Biochemist: The site on this SpoVT-AbrB domain-containing protein mixes greasy side chains with charged ones and exposed backbone. How does a nanobody cover the first while satisfying the rest?

The target sequence is: MANHTITASSITVHGRGSLILPFKLRLENGDQIDISARPIFFEVDGVPIREQLLPDPADPLGLILTLERTQIITLGTAPCAFVFVDERRSQEDIYEVLWAGTINRSGYVGTPDEVAG

The starting nanobody is: QVQLVETGGGLVQAGGSLRLSCAASGRSSGSYAMAWFRQAPGTEREFVALIYTNGDAYYADSVKGRFVISRDNDKNMAYLQMNSLKSEDTAIYYCGAARYIFDFAIRSTRQYRYWGQGTQVTVSS

Structural biologist: Initially, CDR3 pairs with the target's backbone at Lys24, Arg26 and Glu28 and reaches a hydrophobic patch around its Phe23 and Trp99, while CDR2 covers its Arg26 to Gly30. Numbering is sequential along each chain, not an antibody scheme. All structures and outcomes here are computed predictions, untested by experiment.

Biochemist: Each step modifies the best nanobody so far, the parent sequence. What about glutamine in place of Asp103?

Structural biologist: This CDR3 aspartate lies against the target's Lys24 and forms a salt bridge with its Arg26. Predicted binding is reduced. No reliable pose emerges, plausibly because a neutral amide cannot replace the charge pairing.

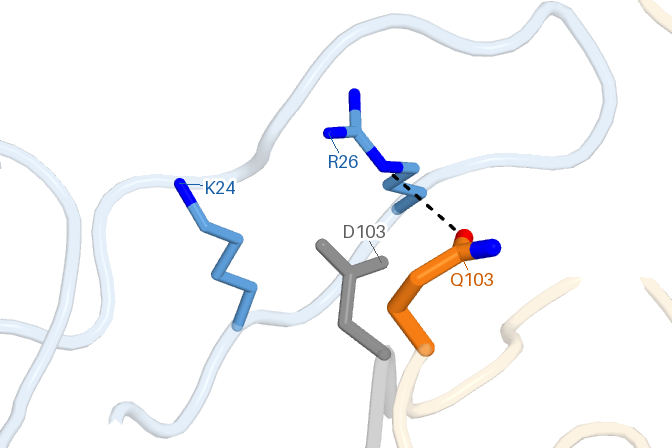
Glutamine in place of Asp103 near target Lys24 and Arg26, with old side chains gray, new ones orange and target residues blue. In every panel, a dashed line is a polar contact in that particular model; a bond that most other predictions lack is treated as absent in the text.

Biochemist: Methionine in place of Phe104, and glutamate in place of Arg110?

Structural biologist: In CDR3, Phe104 contacts the target's Ile6, Leu21, Pro22, Phe23, Phe84 and Trp99, while Arg110 grazes its Val97, Trp99 and Ala100. The pair is expected to enhance affinity and is kept. Methionine still fits the hydrophobic patch but loses Ile6 and Pro22; glutamate only brushes Ala100. These contacts don't explain the gain.

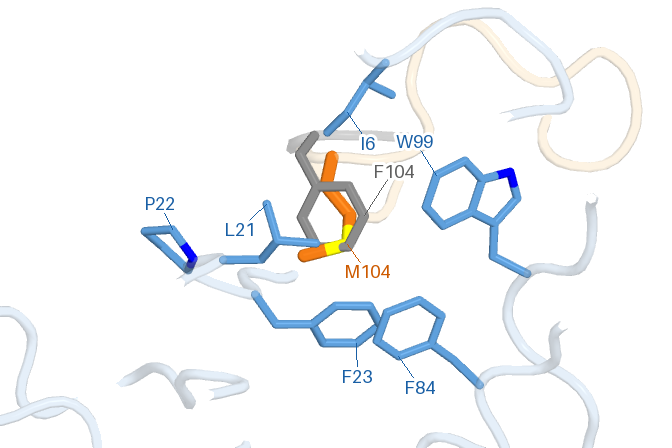
Methionine in place of Phe104, with target Ile6, Leu21, Pro22, Phe23, Phe84 and Trp99.

Biochemist: Glutamate in place of Ser108?

Structural biologist: In the parent sequence, this CDR3 serine just reaches the target's Ala8 and Trp99. The substitution is expected to reduce affinity. Glutamate hydrogen-bonds to target Ser9 and rests against Trp99, but partly burying a charge may cost more than that returns.

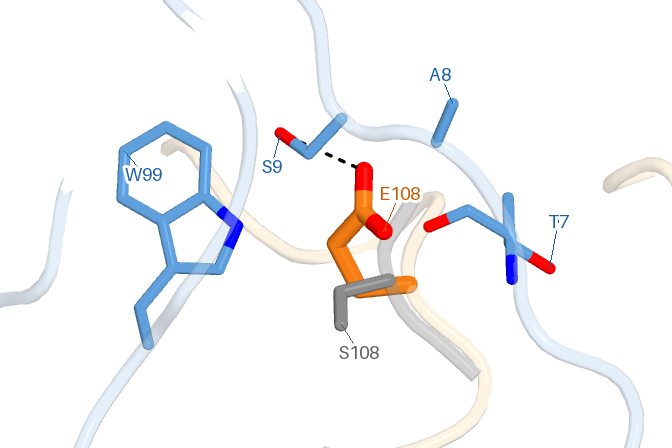
Glutamate in place of Ser108, with target Thr7, Ala8, Ser9 and Trp99.

Biochemist: Leucine in place of Tyr100?

Structural biologist: This CDR3 tyrosine sits on the target's Leu25 and Leu27. Predicted binding is improved, so leucine stays. It keeps both contacts, while the nanobody's Asp103 regains its salt bridge to target Arg26 and loses a hydrogen bond to the Lys24 backbone. A smaller aliphatic group may let the loop settle better.

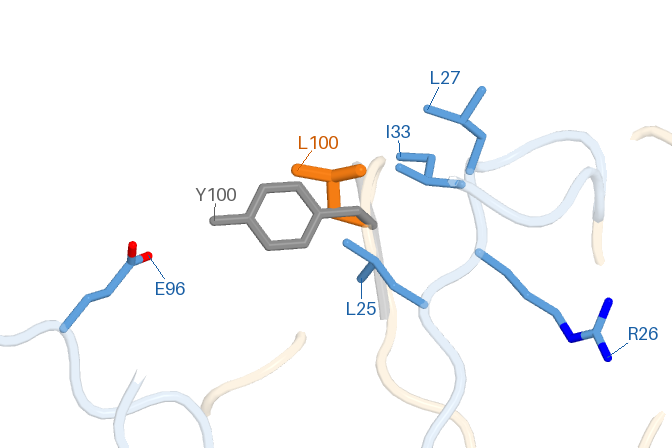
Leucine in place of Tyr100, with target Leu25, Arg26, Leu27, Ile33 and Glu96.

Biochemist: Serine in place of Thr53, glutamate in place of Asp103, and methionine in place of Ser108?

Structural biologist: Thr53 in CDR2 touches the target's Glu28 and pairs with its backbone, Asp103 engages its Lys24 and Arg26, and Ser108 skims its Ala8 and Trp99. Together they reduce predicted binding. Glutamate preserves the salt bridge and methionine meets Trp99, but serine keeps only the backbone bond, and the nanobody's Tyr52 loses target Asn29. Looser CDR2 packing may be responsible.

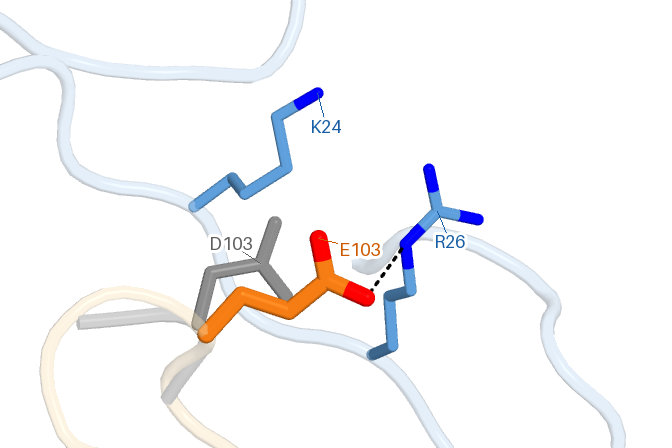
Glutamate in place of Asp103, with target Lys24 and Arg26.

Biochemist: Tyrosine in place of Ser31, and isoleucine in place of Ser108?

Structural biologist: Ser31 in CDR1 grazes the target's Glu28, and Ser108 its Ala8 and Trp99. Predicted binding is greatly reduced. Tyrosine remains peripheral and isoleucine actually packs against Ala8 and Trp99, so the contacts offer no explanation.

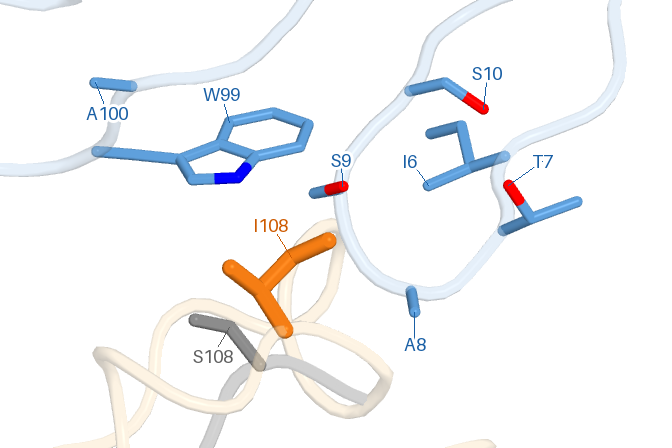
Isoleucine in place of Ser108, with target Ile6 to Ser10, Trp99 and Ala100.

Biochemist: Glutamate in place of Asp103, now with asparagine in place of Glu110?

Structural biologist: Asp103 engages the target's Lys24 and Arg26; Glu110 has no lasting contact. Here predicted binding is improved, and both carry forward. Glu103 retains the backbone bond and salt bridge, and Asn110 brushes target Leu98 and Trp99. Removing a charge beside these hydrophobic residues may help, though neither substitution is isolated.

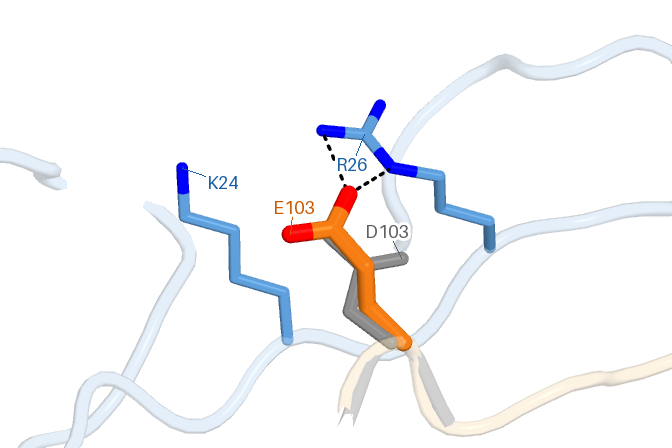
Glutamate in place of Asp103, beside target Lys24 and Arg26.

Biochemist: Leucine in place of Asn54, and tryptophan in place of Ala105?

Structural biologist: Asn54 in CDR2 hydrogen-bonds to the backbone of the target's Asn29, and Ala105 in CDR3 sits against its Trp99. Expected affinity is sharply reduced, with no dependable pose. Leucine's side chain cannot make that bond, and tryptophan may crowd Trp99; either could be responsible.

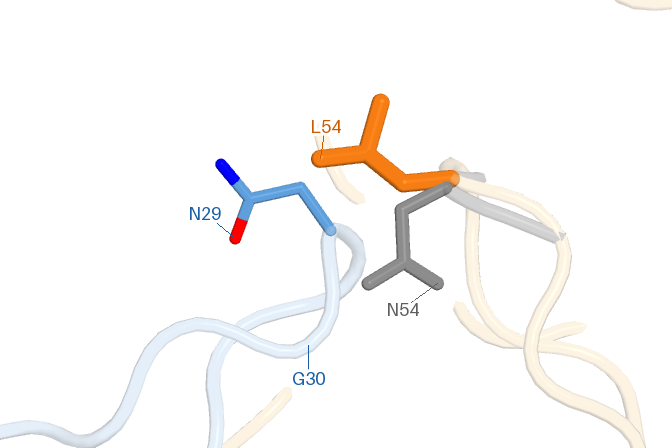
Leucine in place of Asn54, overlaid on the parent's pose, with target Asn29 and Gly30.

Biochemist: Serine in place of Asp56, phenylalanine in place of Met104, and methionine in place of Ser108?

Structural biologist: Asp56 in CDR2 makes no steady contact, Met104 touches the target's Leu21, Phe23, Phe84 and Trp99, and Ser108 skims its Ala8 and Trp99. This combination improves predicted binding and becomes the parent sequence. Ser56 stays clear, Phe104 adds target Ile6 and Ile11, and Met108 spans Ile6, Ala8, Ser10 and Trp99. The nanobody's Glu44 and Phe102 gain contacts, while its Tyr52 and Arg107 lose some. Fuller hydrophobic coverage is the likely benefit, with credit unassigned.

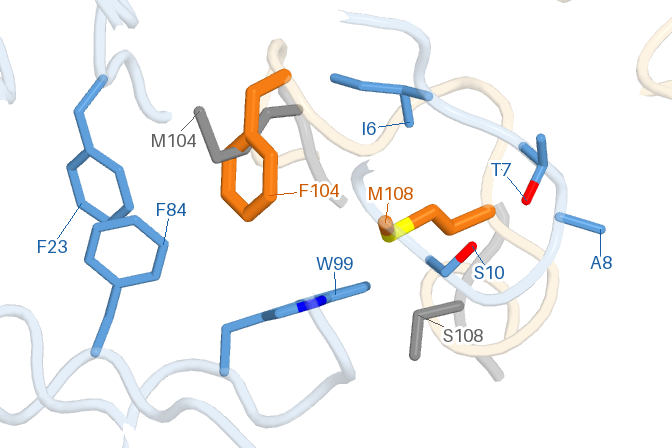
Phenylalanine in place of Met104 and methionine in place of Ser108, with target Ile6, Ala8, Phe23, Phe84 and Trp99.

Biochemist: Asparagine in place of both Ser31 and Tyr32, and methionine in place of Leu100?

Structural biologist: Both CDR1 residues graze the target's Glu28, and Leu100 rests on its Leu27. Predicted binding is essentially unchanged, so the parent sequence stands. The asparagines remain peripheral. Methionine adds target Leu25 and Ile33, but the nanobody's Phe104 loses Ile6, perhaps an even trade.

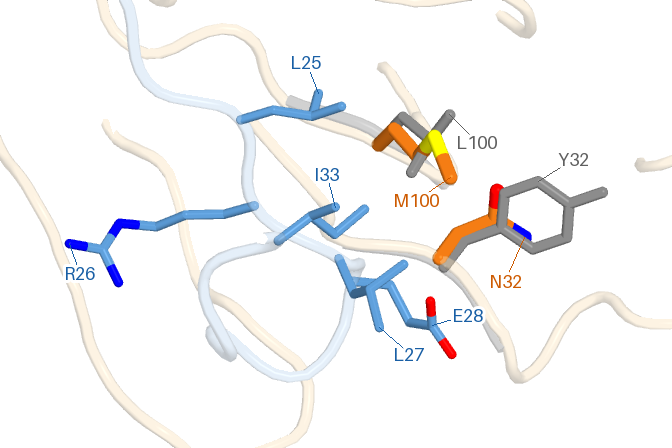
Methionine in place of Leu100 and asparagine in place of Tyr32, with target Leu25 to Glu28 and Ile33.

Biochemist: Threonine in place of Ser31, isoleucine in place of Thr53, and leucine in place of Asn110?

Structural biologist: Ser31 brushes the target's Glu28, Thr53 pairs with its backbone, and Asn110 now lies against target Trp99. These are expected to reduce affinity greatly. No convincing pose remains; losing polar groups at the interface edge might matter, but the cause is unresolved.

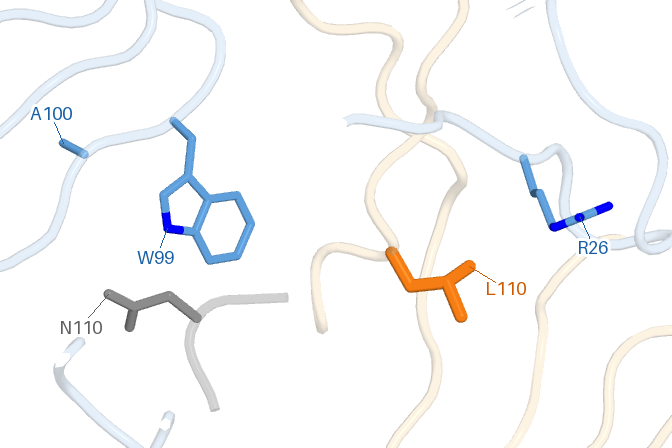
Leucine in place of Asn110, overlaid on the parent's pose, with target Arg26, Trp99 and Ala100.

Biochemist: Histidine in place of Phe102, glutamine in place of Phe104, and isoleucine in place of Ala105?

Structural biologist: Phe102 in CDR3 covers the target's Phe23, Leu25, Leu98 and Trp99, Phe104 fills the adjoining patch, and Ala105 meets Trp99. Predicted binding is much reduced, and the pose is uncertain. Polar groups probably suit this greasy surface poorly, and isoleucine may add crowding.

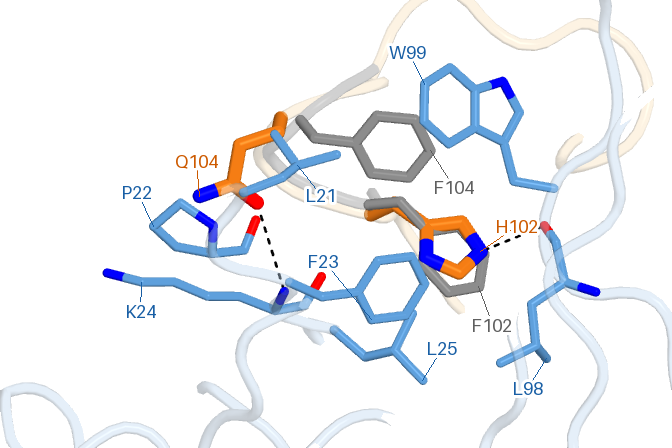
Glutamine in place of Phe104 and histidine in place of Phe102, with target Leu21 to Leu25, Leu98 and Trp99.

Biochemist: Valine in place of Ala98, and serine in place of Met108?

Structural biologist: Ala98 in CDR3 grazes the target's Glu28; Met108 spans its Ile6, Ala8, Ser10 and Trp99. A large reduction in affinity is expected. Serine hydrogen-bonds to the Ala8 backbone but gives up Ile6 and Ser10, and the nanobody's Glu44, Leu100 and Phe104 each lose a contact. Thinner packing may explain it, although valine, still marginal, could distort the loop.

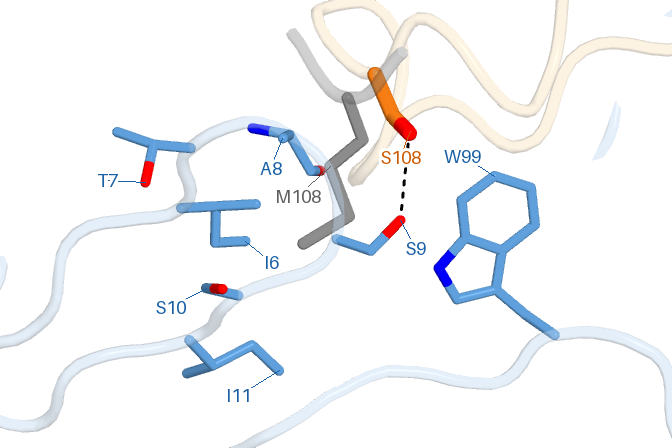
Serine in place of Met108, with target Ile6 to Ile11 and Trp99.

Biochemist: Tyrosine in place of Ala105, and valine in place of Thr109?

Structural biologist: Ala105 touches the target's Trp99, and Thr109 in CDR3 pairs backbones with its Ala8. Predicted binding is strongly reduced. Tyrosine still meets Trp99, but valine loses the backbone bond, and the nanobody's Phe102 and Phe104 lose target Trp99 and Ile11 respectively. Added bulk may displace the loop.

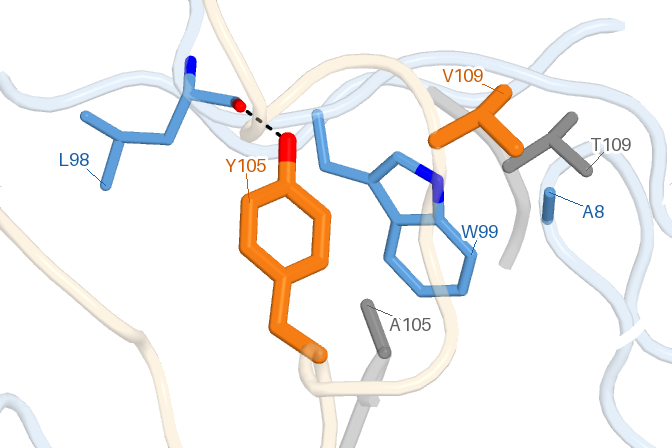
Tyrosine in place of Ala105 and valine in place of Thr109, with target Ala8, Leu98 and Trp99.

Biochemist: Tyrosine in place of Ala33, arginine in place of Tyr52, and glutamine in place of Arg107?

Structural biologist: Ala33 in CDR1 abuts the target's Glu28, Tyr52 covers its Arg26 and Glu28 to Gly30, and Arg107 in CDR3 skims its Ile6 to Ala8. Expected affinity is heavily reduced, without a credible pose. Crowding at Glu28 or losing the Tyr52 ring could each contribute.

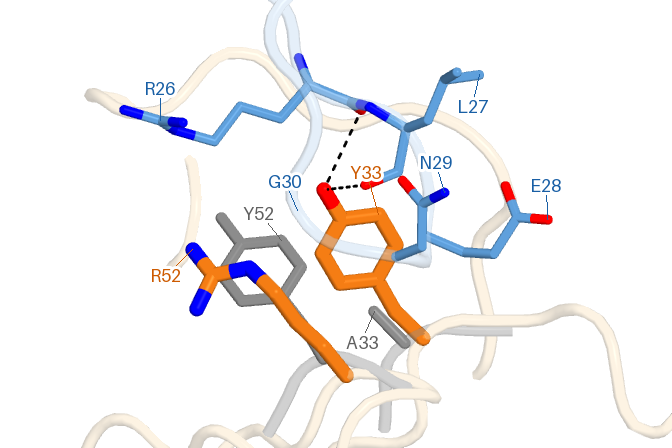
Arginine in place of Tyr52 and tyrosine in place of Ala33, with target Arg26 to Gly30.

Biochemist: Histidine in place of Tyr52, and tryptophan in place of Met108?

Structural biologist: Tyr52 lies across the target's Arg26 and Glu28 to Gly30, and Met108 across its Ile6, Ala8, Ser10 and Trp99. Predicted binding is greatly reduced. Histidine gains hydrogen bonds to the target backbone but loses Arg26. Tryptophan trades Ser10 for Thr7, and the nanobody's framework Glu44 loses target Ala8 and Ser9. Both rings may fit less well than their predecessors.

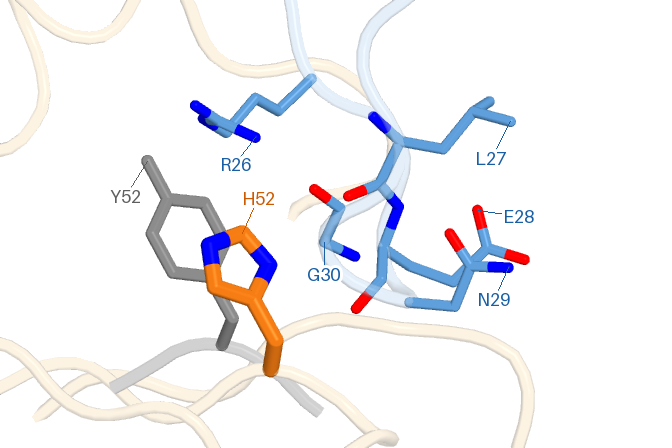
Histidine in place of Tyr52, with target Arg26 to Gly30.

Biochemist: Glutamine in place of Phe104, alone?

Structural biologist: The ring contacts the target's Ile6, Ile11, Leu21, Phe23, Phe84 and Trp99. This is expected to reduce affinity severely. Glutamine touches Leu21, Pro22 and Trp99 and hydrogen-bonds to the Lys24 backbone, but abandons both isoleucines and both phenylalanines. A polar bond apparently cannot repay that lost hydrophobic packing.

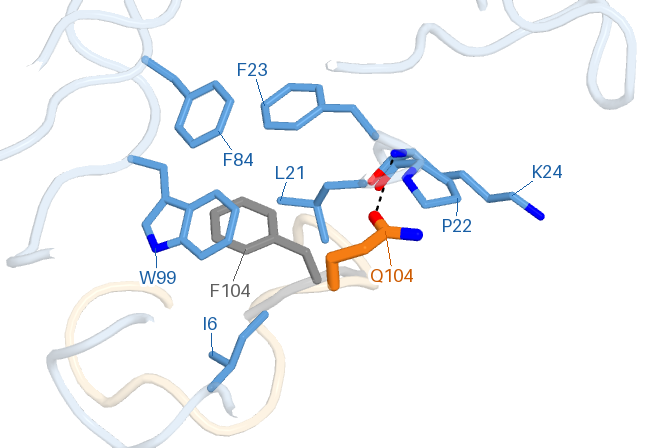
Glutamine in place of Phe104, with target Ile6, Leu21 to Lys24, Phe84 and Trp99.

Biochemist: Which design comes out best?

Structural biologist: The one from step nine, with a confident interface and predicted binding greatly improved over the start. It carries Ser56, Leu100, Glu103, Met108 and Asn110, with Phe104 restored.

Its sequence is: QVQLVETGGGLVQAGGSLRLSCAASGRSSGSYAMAWFRQAPGTEREFVALIYTNGSAYYADSVKGRFVISRDNDKNMAYLQMNSLKSEDTAIYYCGAARLIFEFAIRMTNQYRYWGQGTQVTVSS

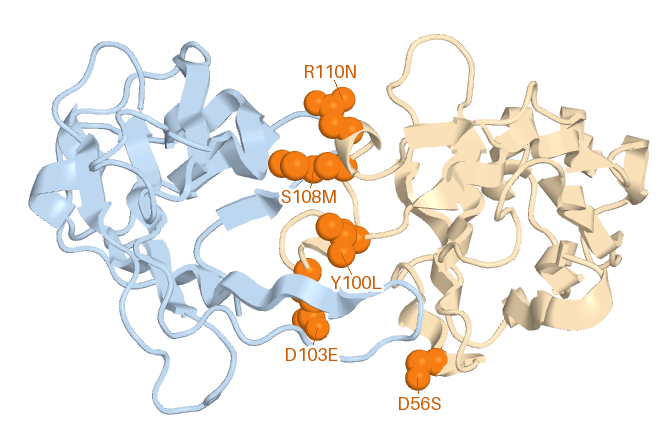
The final complex, target pale blue and nanobody pale orange, with side chains that differ from the start as orange spheres.

Biochemist: What does this target want from a binder?

Structural biologist: The predictions favor CDR3 backbone pairing along the target's Lys24 to Glu28, with an acid at nanobody position 103 facing target Arg26. They favor leucine over tyrosine at 100 and a hydrophobic side chain at 104, phenylalanine in the best design. Evidence from combined substitutions also supports Phe102, flexible Met108 and small Ala105 around target Trp99, and keeping Tyr52, Thr53 and Asn54 against the target's Glu28 loop. They disfavor neutralizing 103, polarity at 104, glutamate at 108 and, less certainly, bulk at 105.